Client: What surface of the target does the binder cover?

Consultant: The target is a colicin D immunity protein domain-containing protein. The binder, a nanobody, covers a helical face of aromatic and acidic side chains and an adjoining loop rich in acids. Every structure and every effect on binding here comes from computation, not measurement.

Client: The target sequence is: MSIDLINLAKSAAKKEITADDFETKFFEGWRLEGESGVLAKDSKNIADCLYVIFDLAERYTSHPDRESYELDERALRAELEKALKNHGFL

The starting nanobody is: EVQLVESGGGVVQPGGSLRLSCAASGFTVSDYAMYWYRQAAGIERELIASILMLGTIYYVDSVKGRFTISRDNSENTMYLQMNSLRAEDTGLYYCARKNGPGVPPTEPYKYWGQGTLVTVSS

This is the structural model for those sequences.
Amino acid sequence: MSIDLINLAKSAAKKEITADDFETKFFEGWRLEGESGVLAKDSKNIADCLYVIFDLAERYTSHPDRESYELDERALRAELEKALKNHGFL
Amino acid sequence: EVQLVESGGGVVQPGGSLRLSCAASGFTVSDYAMYWYRQAAGIERELIASILMLGTIYYVDSVKGRFTISRDNSENTMYLQMNSLRAEDTGLYYCARKNGPGVPPTEPYKYWGQGTLVTVSS
């Protein structure tokens, strides 16, 4: 199931879903996998990648008054692509 | 009902310390990104510190090394420890919680407290 979160991030990086859809589905999926214990069963590489992706998703905002550490949609996609490549998923 | 109540503000001399509290109700403090802002007279509210859901912390340069943000789930409270206070730190200090995924788009981007006043004067 955690590979589903990786695949969601891939879809966002490839512009197959919107950044808002990614944010909503990622945190919902994270909560469901956490509650079911699936996150605790992930390999270290998957877990490490997912923690990076979690940070990116949390820093994303569609709001125009974003803070300097926050990401717009273009920046989110670029950082997702970088994280996925760094962990061998792209 | 989401509520945020700041406390701990007061009058302090330059070089002094204060600890601000942001008591939360209606949600768990570790489930959301939370923030401290300050507002000096005639200036827009400025972000000074944030603590994200997994514990990542950001500070604006002007407070880095002097202020420490933290949270305590057992008290459901976020804190701001302010050391080496300067006159420029004078202002109204607000805590805020970011609205997370699944919140209707008609709700505000953040929930705000009403603020606590910090005055740094000799």

I number each chain sequentially, without an antibody scheme, and mutations are always in the binder. The first step is L54Y, in CDR2, where leucine rests against target Tyr51 and Phe54. What happens?

Consultant: It is predicted to destabilize the complex, and no reliable pose emerges. The larger ring may not fit with the rest of the binder as it stands. The start remains the working design.

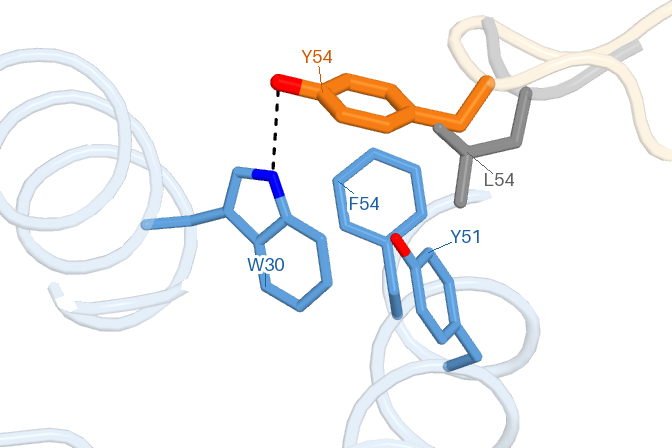
L54Y near target Trp30, Tyr51 and Phe54, with the old side chain gray, the new one orange and target residues blue. In every panel, a dashed line is a polar contact in that particular model; the text goes by what most predictions agree on, which may be fewer bonds.

Client: What about Y35L+M53V+K98Q+Y109L? Tyr35 hydrogen-bonds to target Tyr69, and Met53 touches target Phe27, Phe54 and Glu58. Lys98 bonds to the target backbone at Glu58 and Tyr60, while Tyr109 leans on target His63.

Consultant: This comes out behind in the prediction. The placement is uncertain, and with so many contacts altered, no single mutation can be blamed.

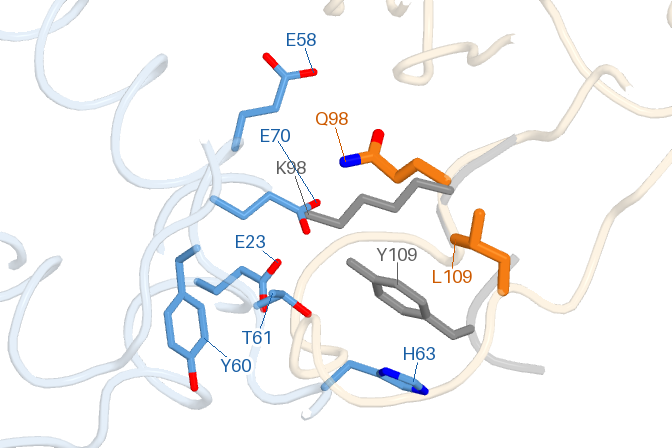
Y109L and K98Q on the earlier pose, near target Glu58, Tyr60 and His63.

Client: Next is M53R+T56S+V103L+P105S. Met53 has those same partners, Thr56 grazes target Asp55, and Val103 and Pro105 have no steady contact.

Consultant: Predicted binding is essentially unchanged, so the working design stays. Ser56 hydrogen-bonds to target Asp55, while Arg53 keeps target Phe54 and Glu58 but loses Phe27. These changes may cancel.

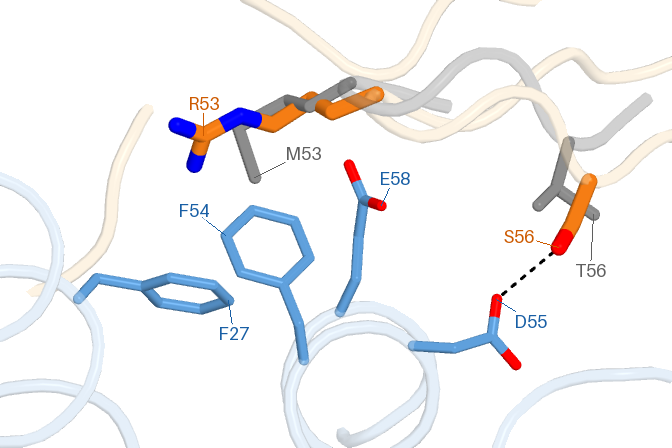
M53R and T56S with target Phe27, Phe54, Asp55 and Glu58.

Client: And Y109S alone, replacing the ring against target His63?

Consultant: It is predicted to bind more weakly, with no dependable pose. The starting design probably needs packing there that serine is too small to supply.

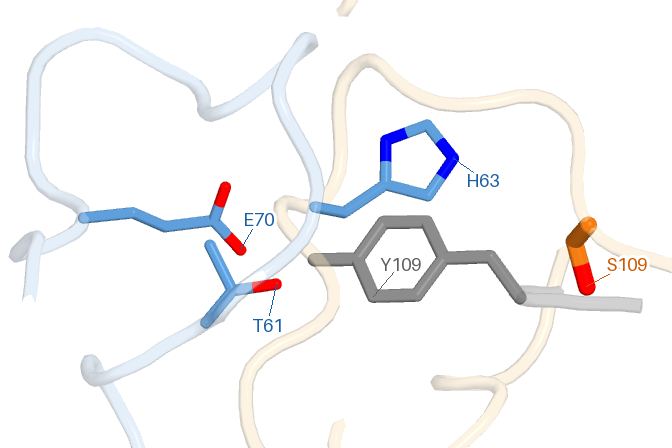
Y109S on the earlier pose, near target Thr61, His63 and Glu70.

Client: How does L52Y+L54Y+T56S+P108R fare? Leu52 touches target Glu58, Leu54 meets target Tyr51 and Phe54, Thr56 skims target Asp55, and Pro108 has no regular partner.

Consultant: It is a large predicted gain and becomes the working design. The pose shifts. Tyr52 lies across target Asp55, Glu58 and Arg59. Tyr54 fits against target Trp30, Tyr51, Phe54 and Asp55, with a hydrogen bond to Trp30. The backbones of binder Tyr54, Gly55 and Ser56, plus the serine hydroxyl, all bond to target Asp55. In CDR3, Arg108 rests on target His63 and forms a salt bridge with Glu70.

Some contacts go, including binder Tyr35's hydrogen bond to target Tyr69. Since L54Y alone is a predicted loss, that ring probably depends on its companions or the shifted pose.

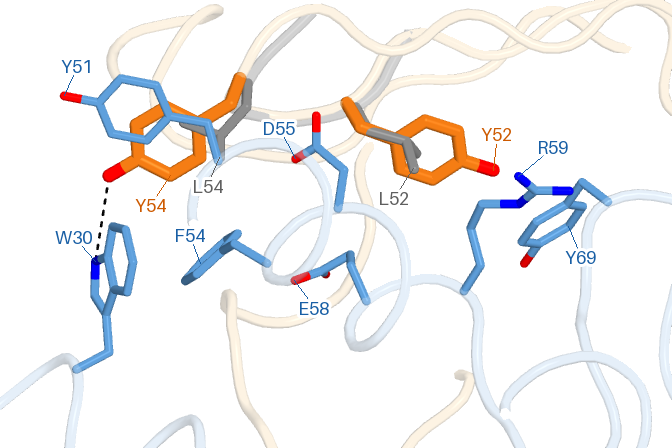
L54Y and L52Y, with the old binder laid onto the new pose, near target Trp30, Tyr51, Phe54, Asp55 and Arg59.

Client: From there, what does P105S+R108N do? Pro105 brushes target Glu23 and Thr61, and Arg108 holds target His63 and Glu70.

Consultant: It is predicted to diminish binding sharply, leaving no trustworthy pose. Losing the salt bridge is a plausible cause, though removing proline may also loosen the loop.

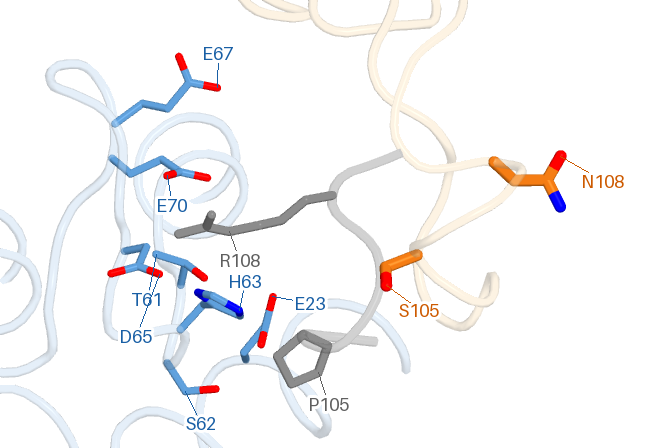
P105S and R108N on the earlier pose, near target Glu23, His63 and Glu70.

Client: And R108E alone, at that contact with target His63 and Glu70?

Consultant: That comes out behind in the prediction. Glu108 finds no steady partner, which suggests that this acidic target loop prefers a positive charge.

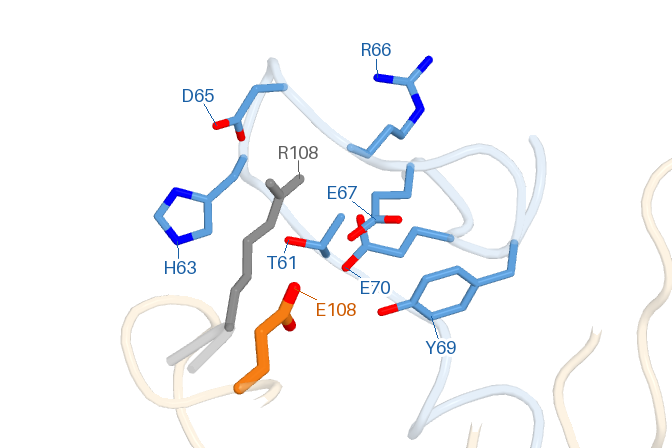
R108E with target His63, Asp65, Glu67 and Glu70.

Client: What about T106G? Thr106 has no lasting contact with the target.

Consultant: It is predicted to stabilize the complex and joins the working design. The Gly106 backbone hydrogen-bonds to target His63, perhaps because glycine lets the loop bend in ways that threonine resists.

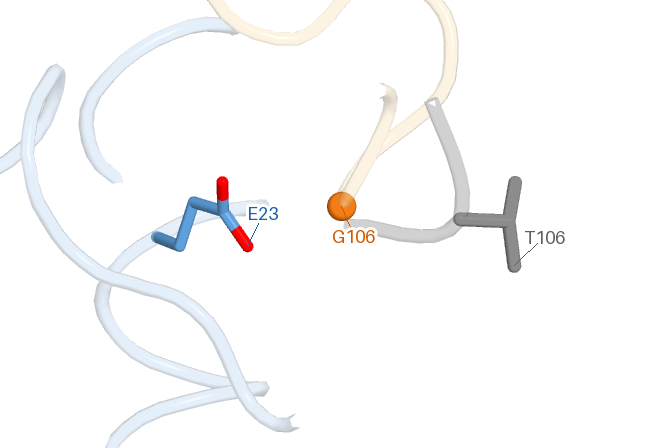
T106G with target Glu23.

Client: Next comes M53R+V103L. Met53 now touches only target Phe54, and Val103 has no steady partner.

Consultant: The pair is predicted to boost binding, and both are carried forward. Arg53 keeps target Phe54 and adds a backbone hydrogen bond to Asp55, while Leu103 stays unengaged. The new bond may help, but neither mutation is isolated. Both also appear in the earlier neutral step, so context seems to matter.

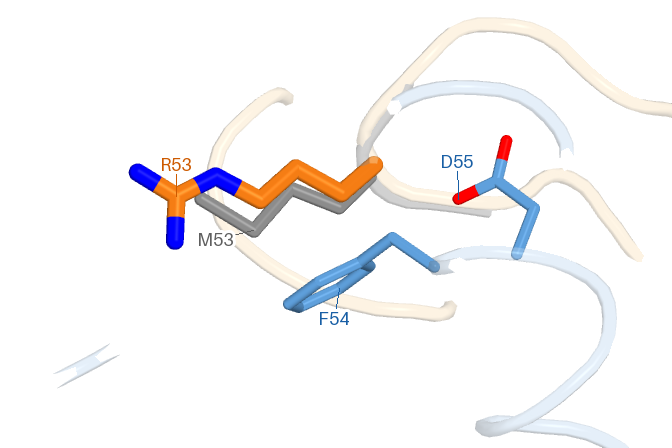
M53R with target Phe54 and Asp55.

Client: What of Y35I+K98Y+G106N+R108Q? Tyr35 rests on target Tyr69, Lys98 has a salt bridge and hydrogen bond to target Glu58, and Gly106 now only skims target Glu23 and His63. Arg108 touches target His63 and pairs with Asp65 and Glu70.

Consultant: The predicted loss is large, and the pose is unresolved. Removing two positive charges that face acids is a likely contributor.

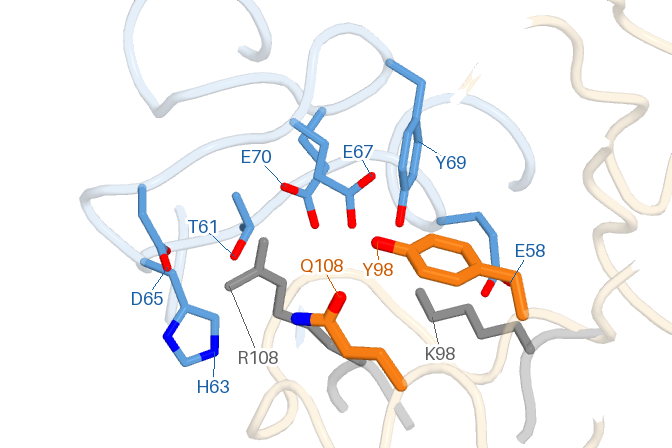
R108Q and K98Y on the earlier pose, near target Glu58, His63, Asp65 and Glu70.

Client: And V29I+Y54L+S56T+G106T? Val29 has no regular contact, Tyr54 covers target Trp30, Tyr51 and Phe54, Ser56 bonds to target Asp55, and Gly106 grazes target Glu23 and His63.

Consultant: It is predicted to bind far more weakly, with no reliable placement. Three mutations undo earlier adopted changes, so both the CDR2 fit and the CDR3 shape may suffer.

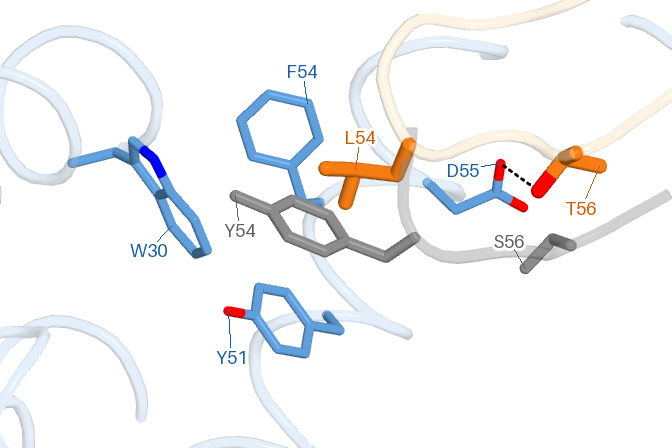
Y54L and S56T with target Trp30, Tyr51, Phe54 and Asp55.

Client: How about Y35F, in CDR1, where the ring lies against target Tyr69?

Consultant: The prediction is about level, and the working design keeps tyrosine. Phe35 makes the same contact, so the hydroxyl seems dispensable. Binder Lys98 loses its salt bridge to target Glu58 without evident cost.

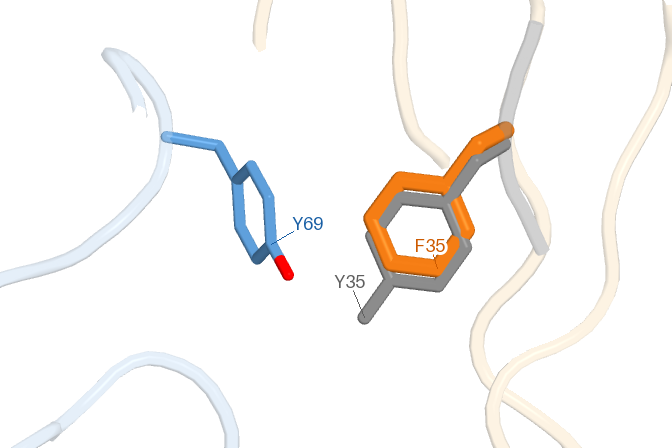
Y35F with target Tyr69.

Client: Next is Y52L+R53M+P105S+R108N. Tyr52 spans target Asp55, Glu58 and Arg59, and Arg53 meets target Phe54 and Asp55. Pro105 brushes target Glu23 and Thr24, while Arg108 bridges target Asp65 and Glu70.

Consultant: This falls far behind in the prediction. Leu52 loses target Glu58, Met53 loses the bond to target Asp55, and Asn108 holds nothing steadily. Tyr54 remains, but apparently cannot make up for weaker contacts in both binder loops.

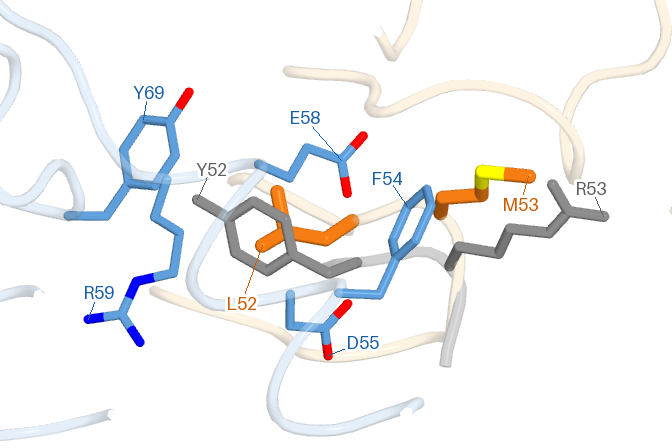
Y52L and R53M with target Phe54, Asp55, Glu58 and Arg59.

Client: And Y52L+Y54L+P105S+R108E? Tyr52, Pro105 and Arg108 start with those same contacts, and Tyr54 sits on the target's aromatic patch.

Consultant: It is predicted to destabilize the complex greatly. In a shifted pose, Leu52 trades target Asp55 for Tyr69, Leu54 keeps only target Tyr51 and Phe54, and Glu108 has no stable partner. Binder Tyr37 also releases target Glu67. Smaller side chains and the reversed charge probably both contribute.

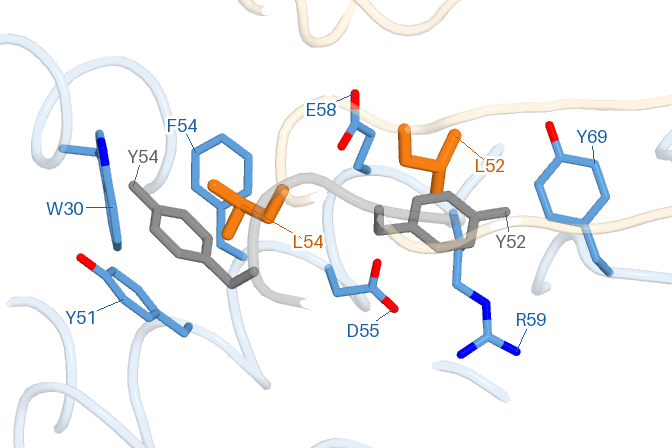
Y54L and Y52L with target Trp30, Tyr51, Phe54, Asp55 and Tyr69.

Client: What does Y54L+S56R+R108N+K110R do? Tyr54 covers that patch, Ser56 grips target Asp55, Arg108 pairs with target Asp65 and Glu70, and Lys110 hydrogen-bonds to target Tyr69.

Consultant: It is predicted to diminish binding greatly. With no credible pose, any reason is tentative, but arginine may crowd the turn around target Asp55, and asparagine cannot form salt bridges.

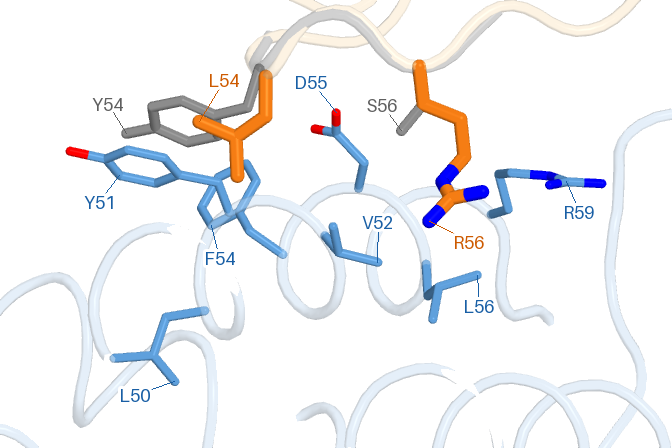
Y54L and S56R on the earlier pose, near target Tyr51, Phe54, Asp55 and Arg59.

Client: How about Y52L+Y54L+P105S+G106S? Both tyrosines flank target Asp55, while Pro105 and Gly106 lightly touch the target around Glu23.

Consultant: That is a large predicted loss. Both leucines still touch the target but leave its Asp55, and the backbones of binder Arg53, Gly55 and Ser56 lose their bonds to that acid. Arg108 is retained, so the disrupted CDR2 network is the likelier explanation.

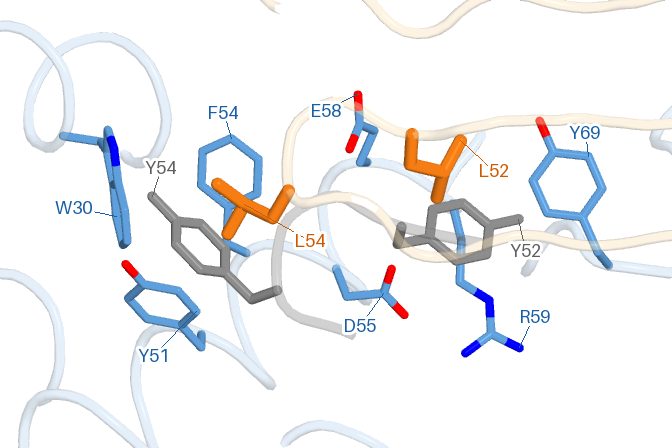
Y54L and Y52L with target Trp30, Phe54, Asp55, Glu58 and Arg59.

Client: And Y35N+Y54N+K98N+P101Y? Tyr35 meets target Tyr69, Tyr54 the aromatic patch, Lys98 target Glu58, and Pro101 target Phe27 and Phe54.

Consultant: It comes out far behind in the prediction, with no settled pose. Small polar asparagines probably cannot replace two rings and a charge, and tyrosine may be too bulky for proline's place.

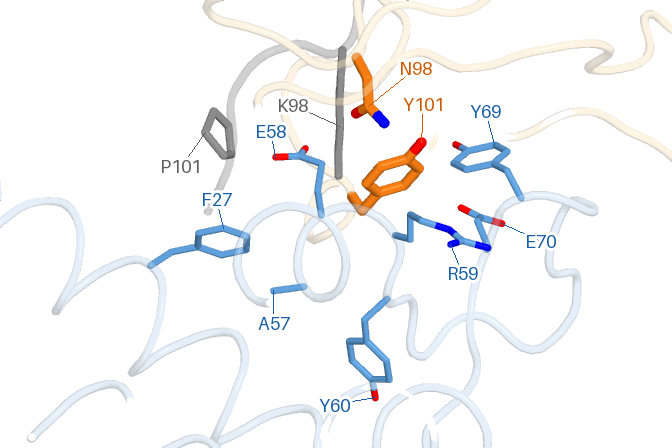
P101Y and K98N on the earlier pose, near target Phe27, Glu58 and Tyr69.

Client: What about S56T+R108Q? Ser56 bonds to target Asp55, and Arg108 engages target His63, Asp65 and Glu70.

Consultant: It is predicted to bind more weakly. Thr56 preserves serine's contacts, whereas Gln108 merely grazes target Glu23, and binder Lys98 loses its salt bridge. The missing arginine is the more likely cause.

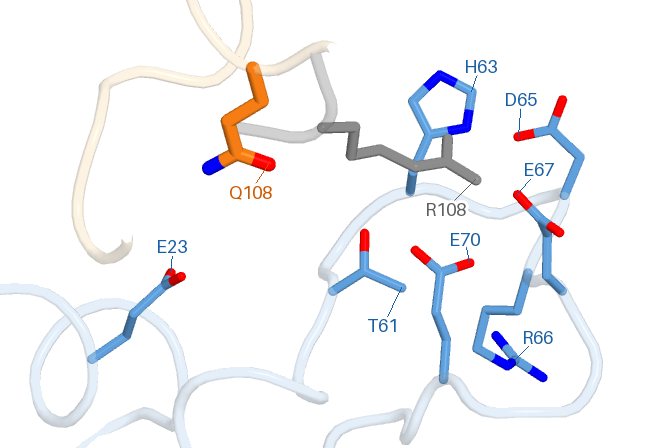
R108Q with target Glu23, His63, Asp65 and Glu70.

Client: And Y52L+Y54L+S56G+L103S? The tyrosines and Ser56 surround target Asp55, while Leu103 has no steady contact.

Consultant: This is predicted to destabilize the complex severely. The pose shifts, both leucines leave target Asp55, Gly56 scarcely reaches it, and Ser103 stays unengaged. Binder Arg53 and Gly55 lose their backbone bonds to that acid too, again suggesting that the network matters.

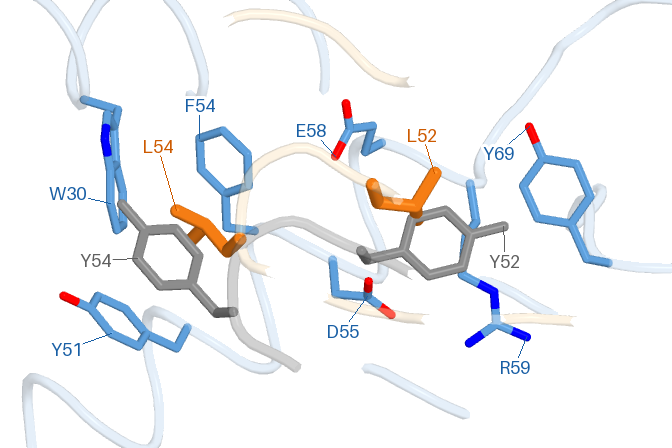
Y54L and Y52L with target Trp30, Tyr51, Asp55, Arg59 and Tyr69.

Client: Which design comes out best overall?

Consultant: The working design with L52Y+M53R+L54Y+T56S+V103L+T106G+P108R, which is predicted to bind far more tightly than the start and has a confidently modelled interface. Its sequence is: EVQLVESGGGVVQPGGSLRLSCAASGFTVSDYAMYWYRQAAGIERELIASIYRYGSIYYVDSVKGRFTISRDNSENTMYLQMNSLRAEDTGLYYCARKNGPGLPPGERYKYWGQGTLVTVSS

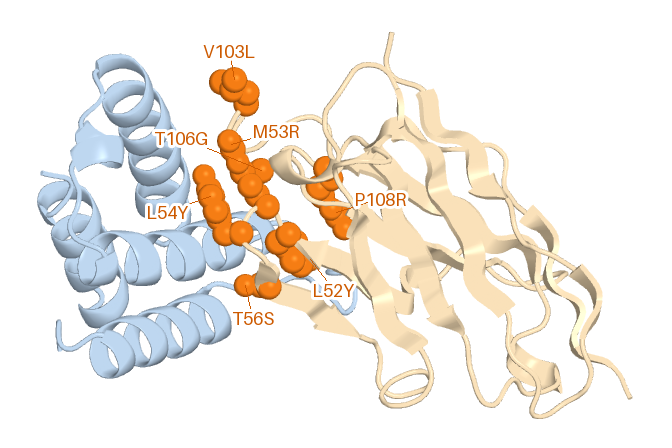
The final complex, with the target pale blue, the binder pale orange and side chains that differ from the start as orange spheres.

Client: So what does this target want from a binder?

Consultant: The predictions favor two anchors. One is a CDR2 turn whose backbone surrounds target Asp55. It has tyrosine at binder position 52 lying over target Glu58 and Arg59, tyrosine at 54 against target Trp30, Tyr51 and Phe54, and a small hydroxyl side chain at 56. These are favored as a set, since Tyr54 alone comes out behind. The other anchor is a long, positive side chain at binder position 108, where arginine reaches target His63, Asp65 and Glu70.

The predictions also favor glycine at binder position 106, and Arg53 together with Leu103. Supporting contacts, less directly tested, include a ring at binder position 35 on target Tyr69, binder Lys98 at target Glu58, and binder Pro101 on target Phe27 and Phe54. The changes to avoid are an acid or a neutral amide at 108, swapping the tyrosines at 52 and 54 for leucines, and stripping several aromatic or positive contacts at once.